Researcher: The target is a beta-hydroxyacyl-ACP dehydratase from unclassified Nitrosomonadales.

Target sequence: MTELKFQFPANHPCAAGHFPGNPIIPGALLLDHALACIAADLSIHNAVWHVKSAKFPQPARPGDEIFAKYTFSPGGEIRFECAVSGNKVLSGIARNQPATGAGLKL

Starting antibody Fv, numbered sequentially along each chain: VH: QVQLVQSGAEVKKPGASVKLSCKASGYNFTDYLIHWVRQAPGQSLEWLGWIMFEYNATQYSQKFQDRVTITRDTSARTSYMELSSLRSGDTAVYFCARPKGLGNIKGLGYWGKGTLVTVSS VL: DIQMTQSPDSLAVSLGERATINCKSSQSVFFSKKQKNFLAWYQQKPGQPPKVLIYWASTRASGVPDRFSASGSGTDFTLTISSLQAADVAVYYCHQQYLGRGTFGQGTKVEIK

Computed backbone of the complex, before any changes:
Amino acid sequence: MTELKFQFPANHPCAAGHFPGNPIIPGALLLDHALACIAADLSIHNAVWHVKSAKFPQPARPGDEIFAKYTFSPGGEIRFECAVSGNKVLSGIARNQPATGAGLKL
Amino acid sequence: QVQLVQSGAEVKKPGASVKLSCKASGYNFTDYLIHWVRQAPGQSLEWLGWIMFEYNATQYSQKFQDRVTITRDTSARTSYMELSSLRSGDTAVYFCARPKGLGNIKGLGYWGKGTLVTVSS
Amino acid sequence: DIQMTQSPDSLAVSLGERATINCKSSQSVFFSKKQKNFLAWYQQKPGQPPKVLIYWASTRASGVPDRFSASGSGTDFTLTISSLQAADVAVYYCHQQYLGRGTFGQGTKVEIK
Repeated sequence: MTELKFQFPANHPCAAGHFPGNPIIPGALLLDHALACIAADLSIHNAVWHVKSAKFPQPARPGDEIFAKYTFSPGGEIRFECAVSGNKVLSGIARNQPATGAGLKL
Repeated sequence: QVQLVQSGAEVKKPGASVKLSCKASGYNFTDYLIHWVRQAPGQSLEWLGWIMFEYNATQYSQKFQDRVTITRDTSARTSYMELSSLRSGDTAVYFCARPKGLGNIKGLGYWGKGTLVTVSS
Repeated sequence: DIQMTQSPDSLAVSLGERATINCKSSQSVFFSKKQKNFLAWYQQKPGQPPKVLIYWASTRASGVPDRFSASGSGTDFTLTISSLQAADVAVYYCHQQYLGRGTFGQGTKVEIK
């Protein structure tokens, strides 16, 4: 498994507007960030993902160091997990979609 | 016009740390990775890591992951690279570089001029 | 980790003659979804940062003269300078970025014979 790290700022706007007094990162946002970071690590720009599954066992909070582990297949499928201090905050399976034409930036 | 302006040369003693800067201009800097690459005198290029400003995401070379930290200051449009526990083998020119296109697939098309770090007693 | 090995380490070529540099990767850098090899070639002159010449194994970057060409796929790649000029004296590097942890070849020094 390949590992990388990412982090939301402690003052990220998602926390201030959605969960005052107990800030958490919304699951959809966490998933989007994780896939964007994995796409960057794979050298895929503007990746389009079909998410086959996503689970959020524990919340992640702004300021947490989030460690993403993933495996990649030649067919464009990834299996990934994110953890904070050893506790899973995200796990899933997603598939990269091919570029649709010459007008798409990569 | 894309520019990467790097901080000036540094002379350090073994065991110290150094923090280098790379200021980006002429493009939307949150759209692109910044890579850090070094070159010891007469040696090949060594990739140190990259940073994605938008998500504060980093990836490091396995060789350097215990000693290198790449950070950014979004308001200053600047990436920083800090190397700790310096040794004489860390004497090198340190470059920052940006991919030519979005993503990494068109190579590193824009480079700073490099910062010489000399580690000596 | 993908290791990149260049050959030769140095090359002396007469002006106007062909220079050929080889690069091998320890595993394939071909990304089937994009139908591209994620391999680039760089030129570096003394005291300067590297300059990208070729990306996607065979595509010349903007402003690079026609005498530079490159080919290859998977694990074996070649850079060719069809008619060496004095300005082409430099060190040449291959670089892969298939899995985000890009690695460079050791370099090939090209000199005038």

Modeller: Every structure and outcome here is a computed view of the interface, with no laboratory measurement behind it.

Researcher: Round one changes VL L to N at position 99. Does that raise, lower or preserve binding?

Modeller: It is predicted to lower it. This CDR-L3 leucine only grazes target D41 and L42, yet with asparagine the complex has no reliable pose. Such light contact hardly explains the loss.

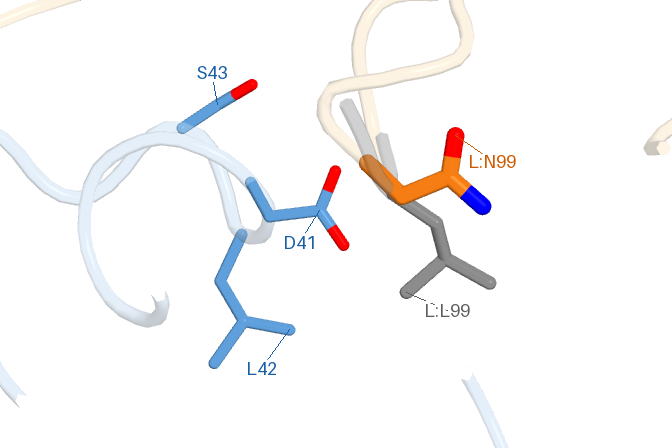
VL L to N at position 99 beside target D41, L42 and S43, with the old side chain gray, the new one orange and the target blue. These views use one predicted model apiece and draw its polar contacts as dashes; the text counts only contacts that most of the models share.

Researcher: How does binding change with VH G to D at position 103, VL L to M at 99 and VL G to L at 100?

Modeller: It erodes in the prediction, and the pose is uncertain. In the parent, VH G103 in CDR-H3 brushes target H45, VL L99 brushes D41 and L42, and VL G100 makes a backbone-to-backbone hydrogen bond with D41. Replacing either glycine could crowd its loop, but no substitution can be singled out.

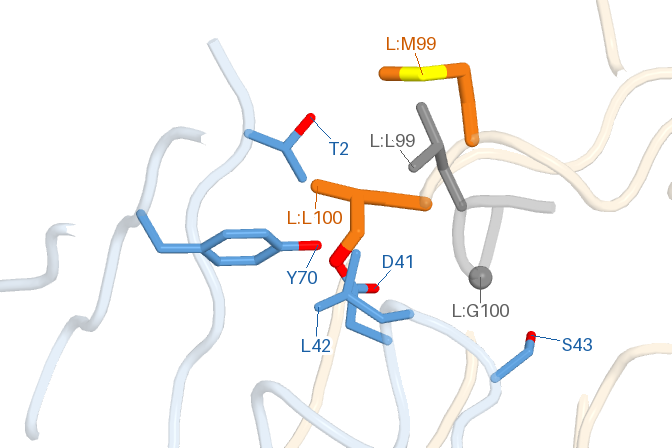
VL L to M at position 99 and G to L at 100, near target D41, L42 and Y70.

Researcher: Is VH Y to S at position 55 harmful or helpful?

Modeller: Harmful, as modelled. The CDR-H2 tyrosine lies against H33, A36 and C37 on a target helix. Serine yields no dependable pose, probably because it is too small to cover that surface.

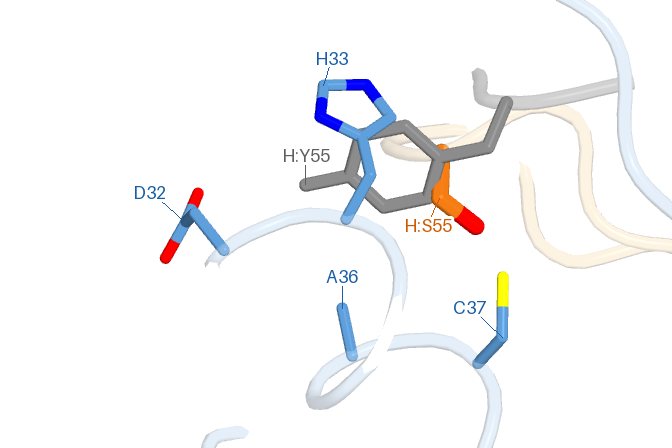
VH Y to S at position 55, by target H33, A36 and C37.

Researcher: After VH L to G at position 102, does the antibody bind more or less avidly?

Modeller: Less avidly, the prediction suggests. This CDR-H3 leucine rests on target H45 and K105, and glycine leaves the docking in doubt. Losing the side chain may both remove packing and loosen the loop.

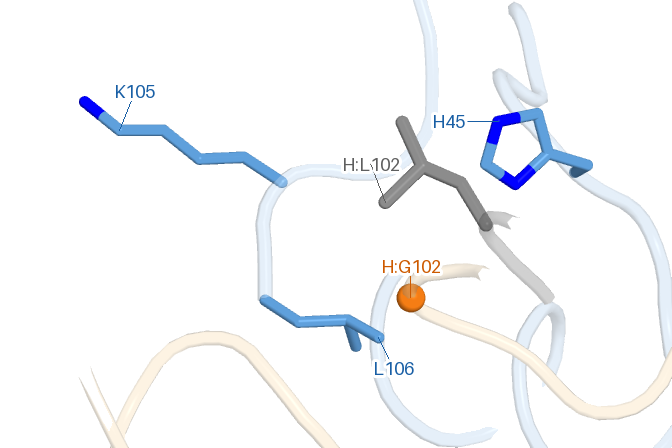
VH L to G at position 102, near target H45 and K105.

Researcher: Does VL K to Q at position 33 make the antibody less effective?

Modeller: No, it is predicted to bind more effectively, and this becomes the parent. The CDR-L1 lysine hydrogen-bonds to the backbone of target G75 but sits near the positive R95. Glutamine contacts G76 and bonds to the N96 backbone, so it likely relieves repulsion while keeping a polar anchor.

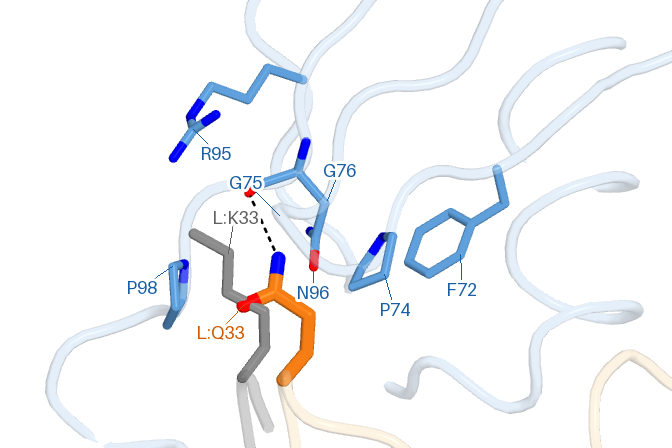
VL K to Q at position 33, among target G75, G76, R95 and N96.

Researcher: What does VH I to A at position 105 do to binding?

Modeller: Predicted binding is about preserved, so the parent stays. In CDR-H3, isoleucine's packing against target S43 gives way to a backbone hydrogen bond with it. VL F31 also gains contact with target L42, VL Q33 with F72, and VL K34 bonds to the S43 backbone, without a net benefit.

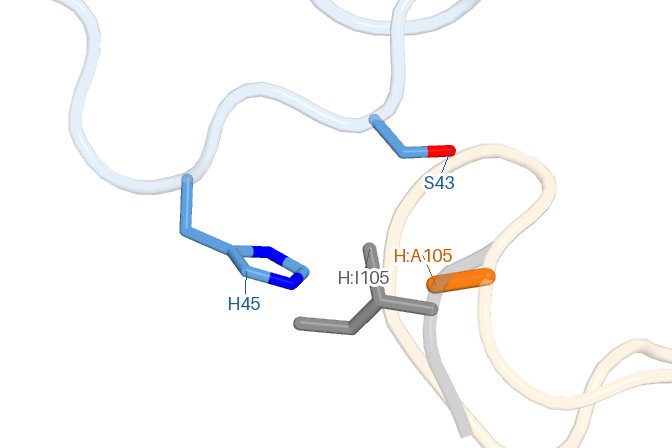
VH I to A at position 105, near target S43 and H45.

Researcher: How about VH A to F at position 57, VH Q to K at 59 and VL S to M at 32?

Modeller: Together they erode predicted binding severely, leaving no trustworthy pose. In CDR-H2, A57 nestles against target F6 and C37, while Q59 hydrogen-bonds to D41 and the E3 backbone. VL S32 in CDR-L1 bonds to the target's P74 backbone. Phenylalanine may not fit and methionine lacks serine's hydroxyl, but their effects cannot be separated from lysine's.

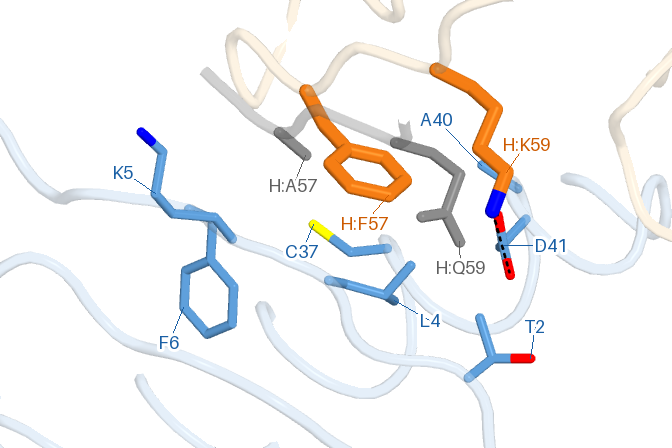
VH A to F at position 57 and Q to K at 59, facing target F6, C37 and D41.

Researcher: Does VH Y to S at position 55 help or harm the current parent?

Modeller: It is predicted to do great harm. Here the tyrosine covers target H33, A36 and C37 and also pairs its backbone with Q7. Serine again gives no reliable pose, suggesting that the ring helps seat this loop.

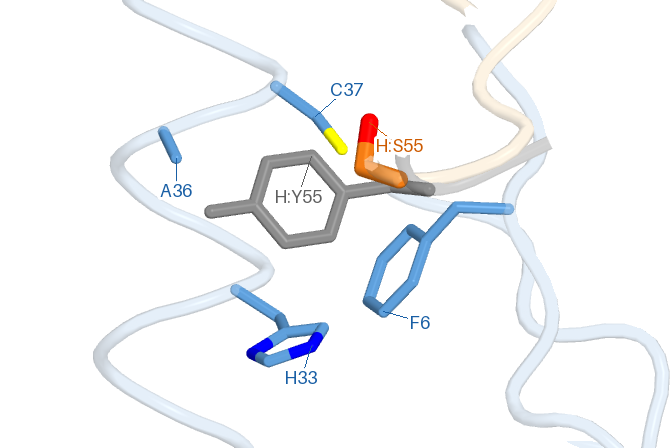
VH Y to S at position 55, overlaid on the parent's pose by target F6, H33, A36 and C37.

Researcher: Is binding more or less avid with VL G to I at position 100?

Modeller: Far less avid, as computed, with the pose unresolved. Glycine brings the CDR-L3 backbone close enough to bond with the backbone of target D41. A branched side chain plausibly obstructs that approach, as leucine may have done in round two.

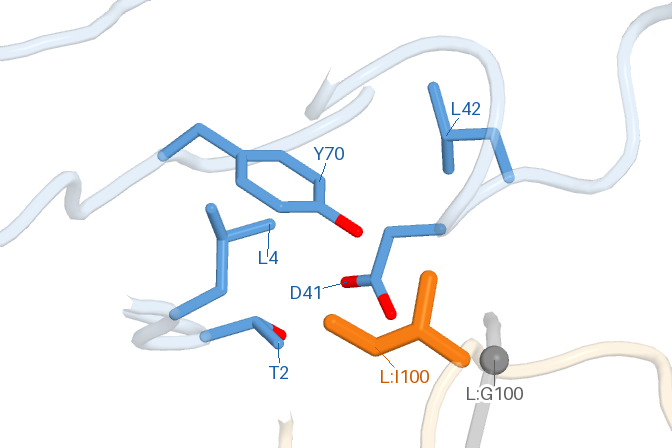
VL G to I at position 100, overlaid on the parent's pose near target L4, D41 and L42.

Researcher: Does VL Q to F at position 33 reduce effectiveness?

Modeller: Yes, predicted binding is weaker. The ring touches target I44, F72, G76 and N96, and VL F31 gains L42, but the hydrogen bond to the N96 backbone disappears. That bond seems worth more than the added packing.

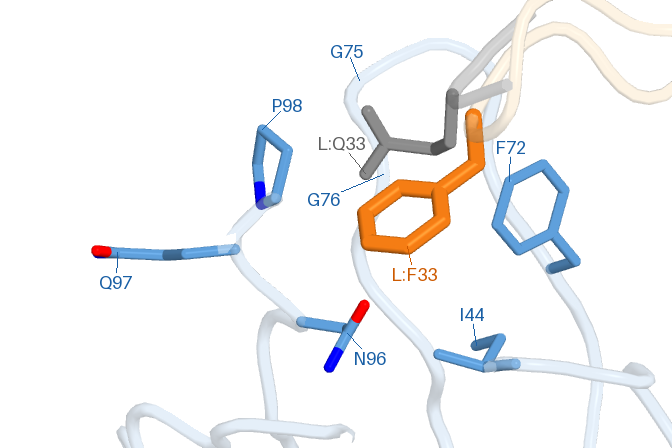
VL Q to F at position 33, among target I44, F72, G76 and N96.

Researcher: Does binding rise, fall or hold with VH N to G at position 56, VH N to F at 104 and VL F to L at 38?

Modeller: It falls in the prediction. VH 56 in CDR-H2 loses its hydrogen bond to target Q7, VL 38 in CDR-L1 loses contact with S43, and VH L102 leaves H45. VH 104 in CDR-H3 goes from skimming A40 and S43 to lying against S43 and I44, which apparently cannot compensate.

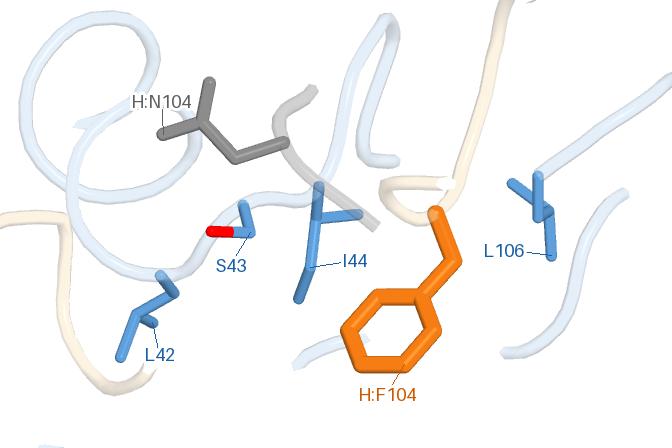
VH N to F at position 104 near target S43 and I44, with the parent overlaid on the new pose.

Researcher: What comes of VH Q to K at position 59, VH L to E at 102 and VL K to L at 34?

Modeller: They boost predicted binding, and all are carried forward. VH K59 trades glutamine's hydrogen bonds for a salt bridge with target D41 and packing on T2, L4 and D41. VH E102 keeps contact with H45 and adds a hydrogen bond. VL 34 in CDR-L1 goes from grazing H45 to meeting target L104, and VH W50 gains L4. Charge pairing may help, but the credit belongs to the set. Lysine at VH 59 is evidently tolerable here, despite round seven.

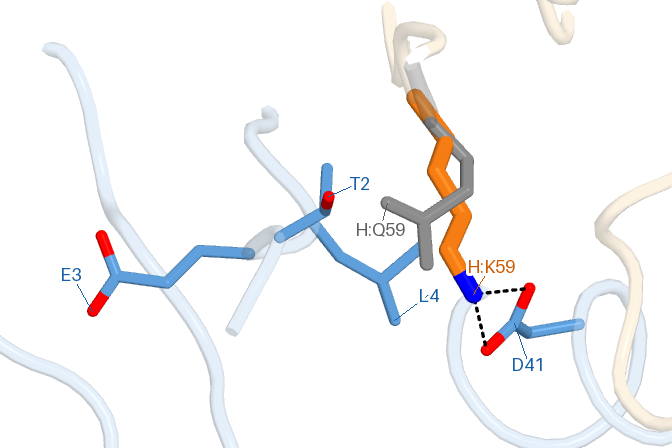
VH Q to K at position 59, beside target T2, L4 and D41.

Researcher: On this parent, is VH I to A at position 105 harmful or helpful?

Modeller: Helpful, according to the prediction, and it joins the parent. Isoleucine presses against target S43, whereas alanine scarcely reaches it. The contacts do not explain the gain, and the neutral result in round six suggests it depends on the other substitutions.

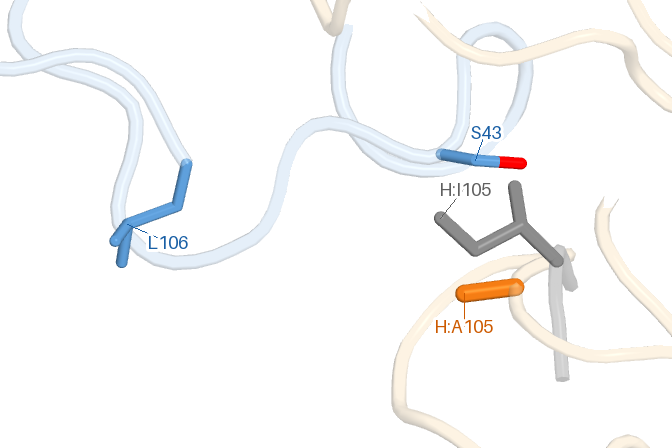
VH I to A at position 105, near target S43 and L106.

Researcher: Does VH N to I at position 56 make binding more or less avid?

Modeller: Much less avid, as modelled. Asparagine hydrogen-bonds to target Q7. Isoleucine instead contacts Q7 and P9 and pairs its backbone with Q7, while VH Y55 loses its own backbone bond there. VH N104 gains packing on S43, to little avail. Asparagine's polarity and turn geometry probably suit this loop better.

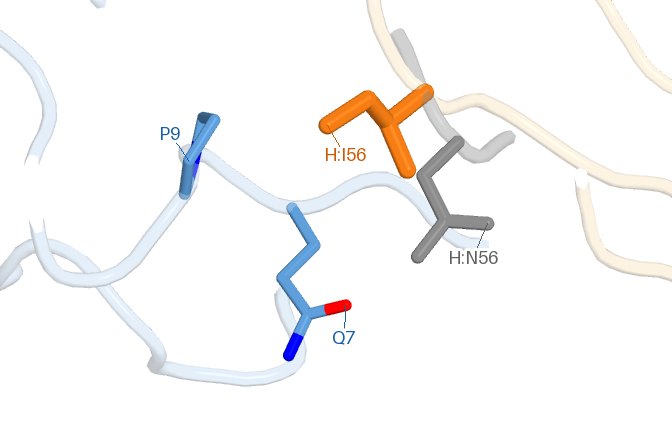
VH N to I at position 56, beside target Q7 and P9.

Researcher: Is the antibody less effective with VH T to P at position 58?

Modeller: Yes, far less in the prediction, and it docks differently. The CDR-H2 threonine pairs its backbone with K5 on a target strand, while proline keeps no stable contact. Proline has no backbone NH to donate, which likely breaks the pairing.

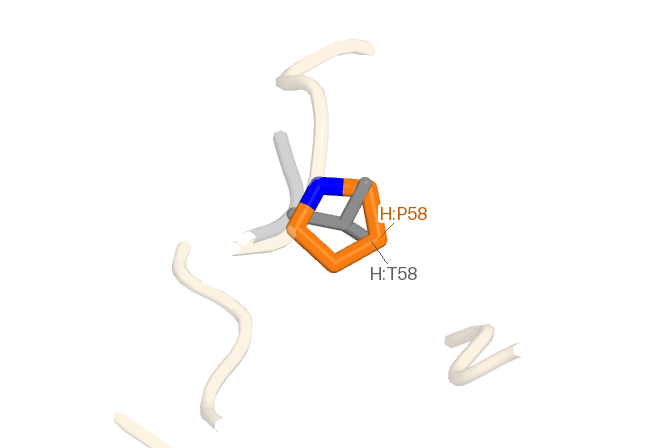
VH T to P at position 58, with the parent overlaid on the new pose and no target residue close enough to show.

Researcher: Does VH N to D at position 104 raise, lower or preserve binding?

Modeller: It roughly preserves predicted binding, and is not kept. A backbone hydrogen bond to target S43 is exchanged for contact with H45, apparently an even trade.

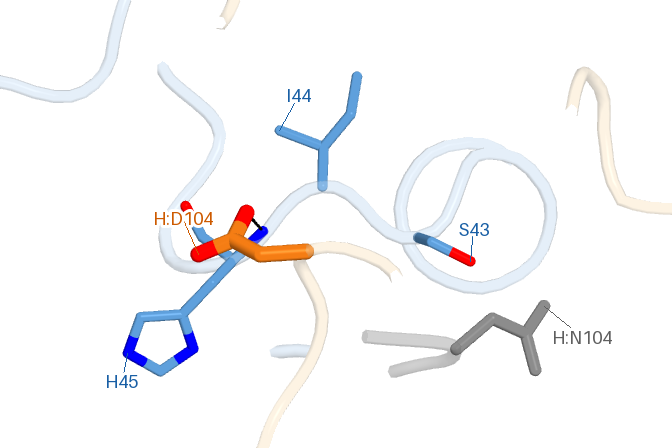
VH N to D at position 104 near target S43 and H45, with the parent overlaid on the new pose.

Researcher: How does VL Q to R at position 35 change binding?

Modeller: It leaves predicted binding much as it is, so the parent stands. Neither residue at this CDR-L1 position holds a lasting contact with the target.

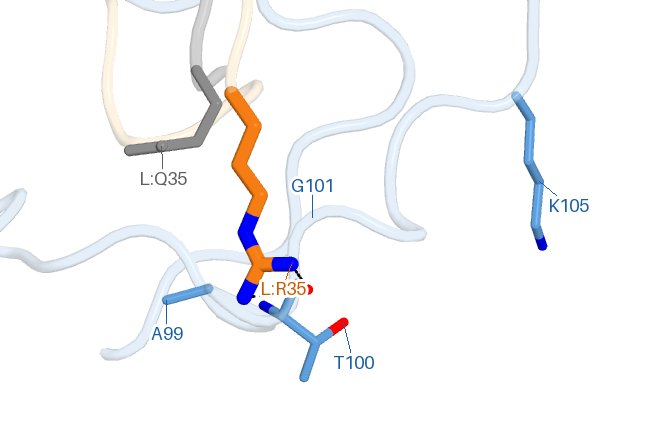
VL Q to R at position 35, with target A99, T100, G101 and K105.

Researcher: Which design comes out best?

Modeller: The one from round thirteen, carrying VH K59, E102 and A105 with VL Q33 and L34. Its interface is modelled with confidence, and it is predicted to bind far better than the start.

Its sequence: VH: QVQLVQSGAEVKKPGASVKLSCKASGYNFTDYLIHWVRQAPGQSLEWLGWIMFEYNATKYSQKFQDRVTITRDTSARTSYMELSSLRSGDTAVYFCARPKGEGNAKGLGYWGKGTLVTVSS VL: DIQMTQSPDSLAVSLGERATINCKSSQSVFFSQLQKNFLAWYQQKPGQPPKVLIYWASTRASGVPDRFSASGSGTDFTLTISSLQAADVAVYYCHQQYLGRGTFGQGTKVEIK

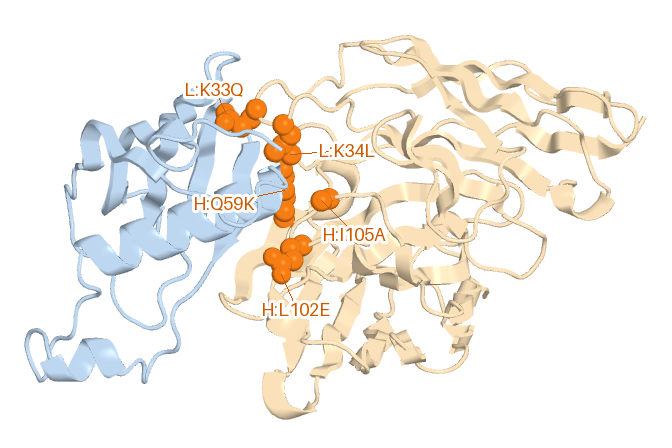
The final complex, with the target pale blue, the antibody pale orange and the substituted side chains as orange spheres.

Researcher: What does this target want from a binder?

Modeller: The predictions favor a CDR-H2 that pairs with the target's K5 and Q7 backbone and covers the nearby helix. That means an aromatic residue at VH 55, asparagine at 56, probably a small residue at 57, and an available backbone NH at 58. VH W50 and K59 engage target D41, and VH E102 meets H45, though lysine and glutamate gain only as part of a set. Alanine suffices at VH 105.

In VL, they favor a neutral hydrogen-bonding side chain at 33, glycine at 100, and hydrophobic F31 and L99 against target F72. They argue against positive charge near target R95, bulk at VL 100, proline at VH 58, stripping the side chains at VH 55 or 102, and trading the hydrogen bonds of VL Q33 or VH N56 for hydrophobic contact.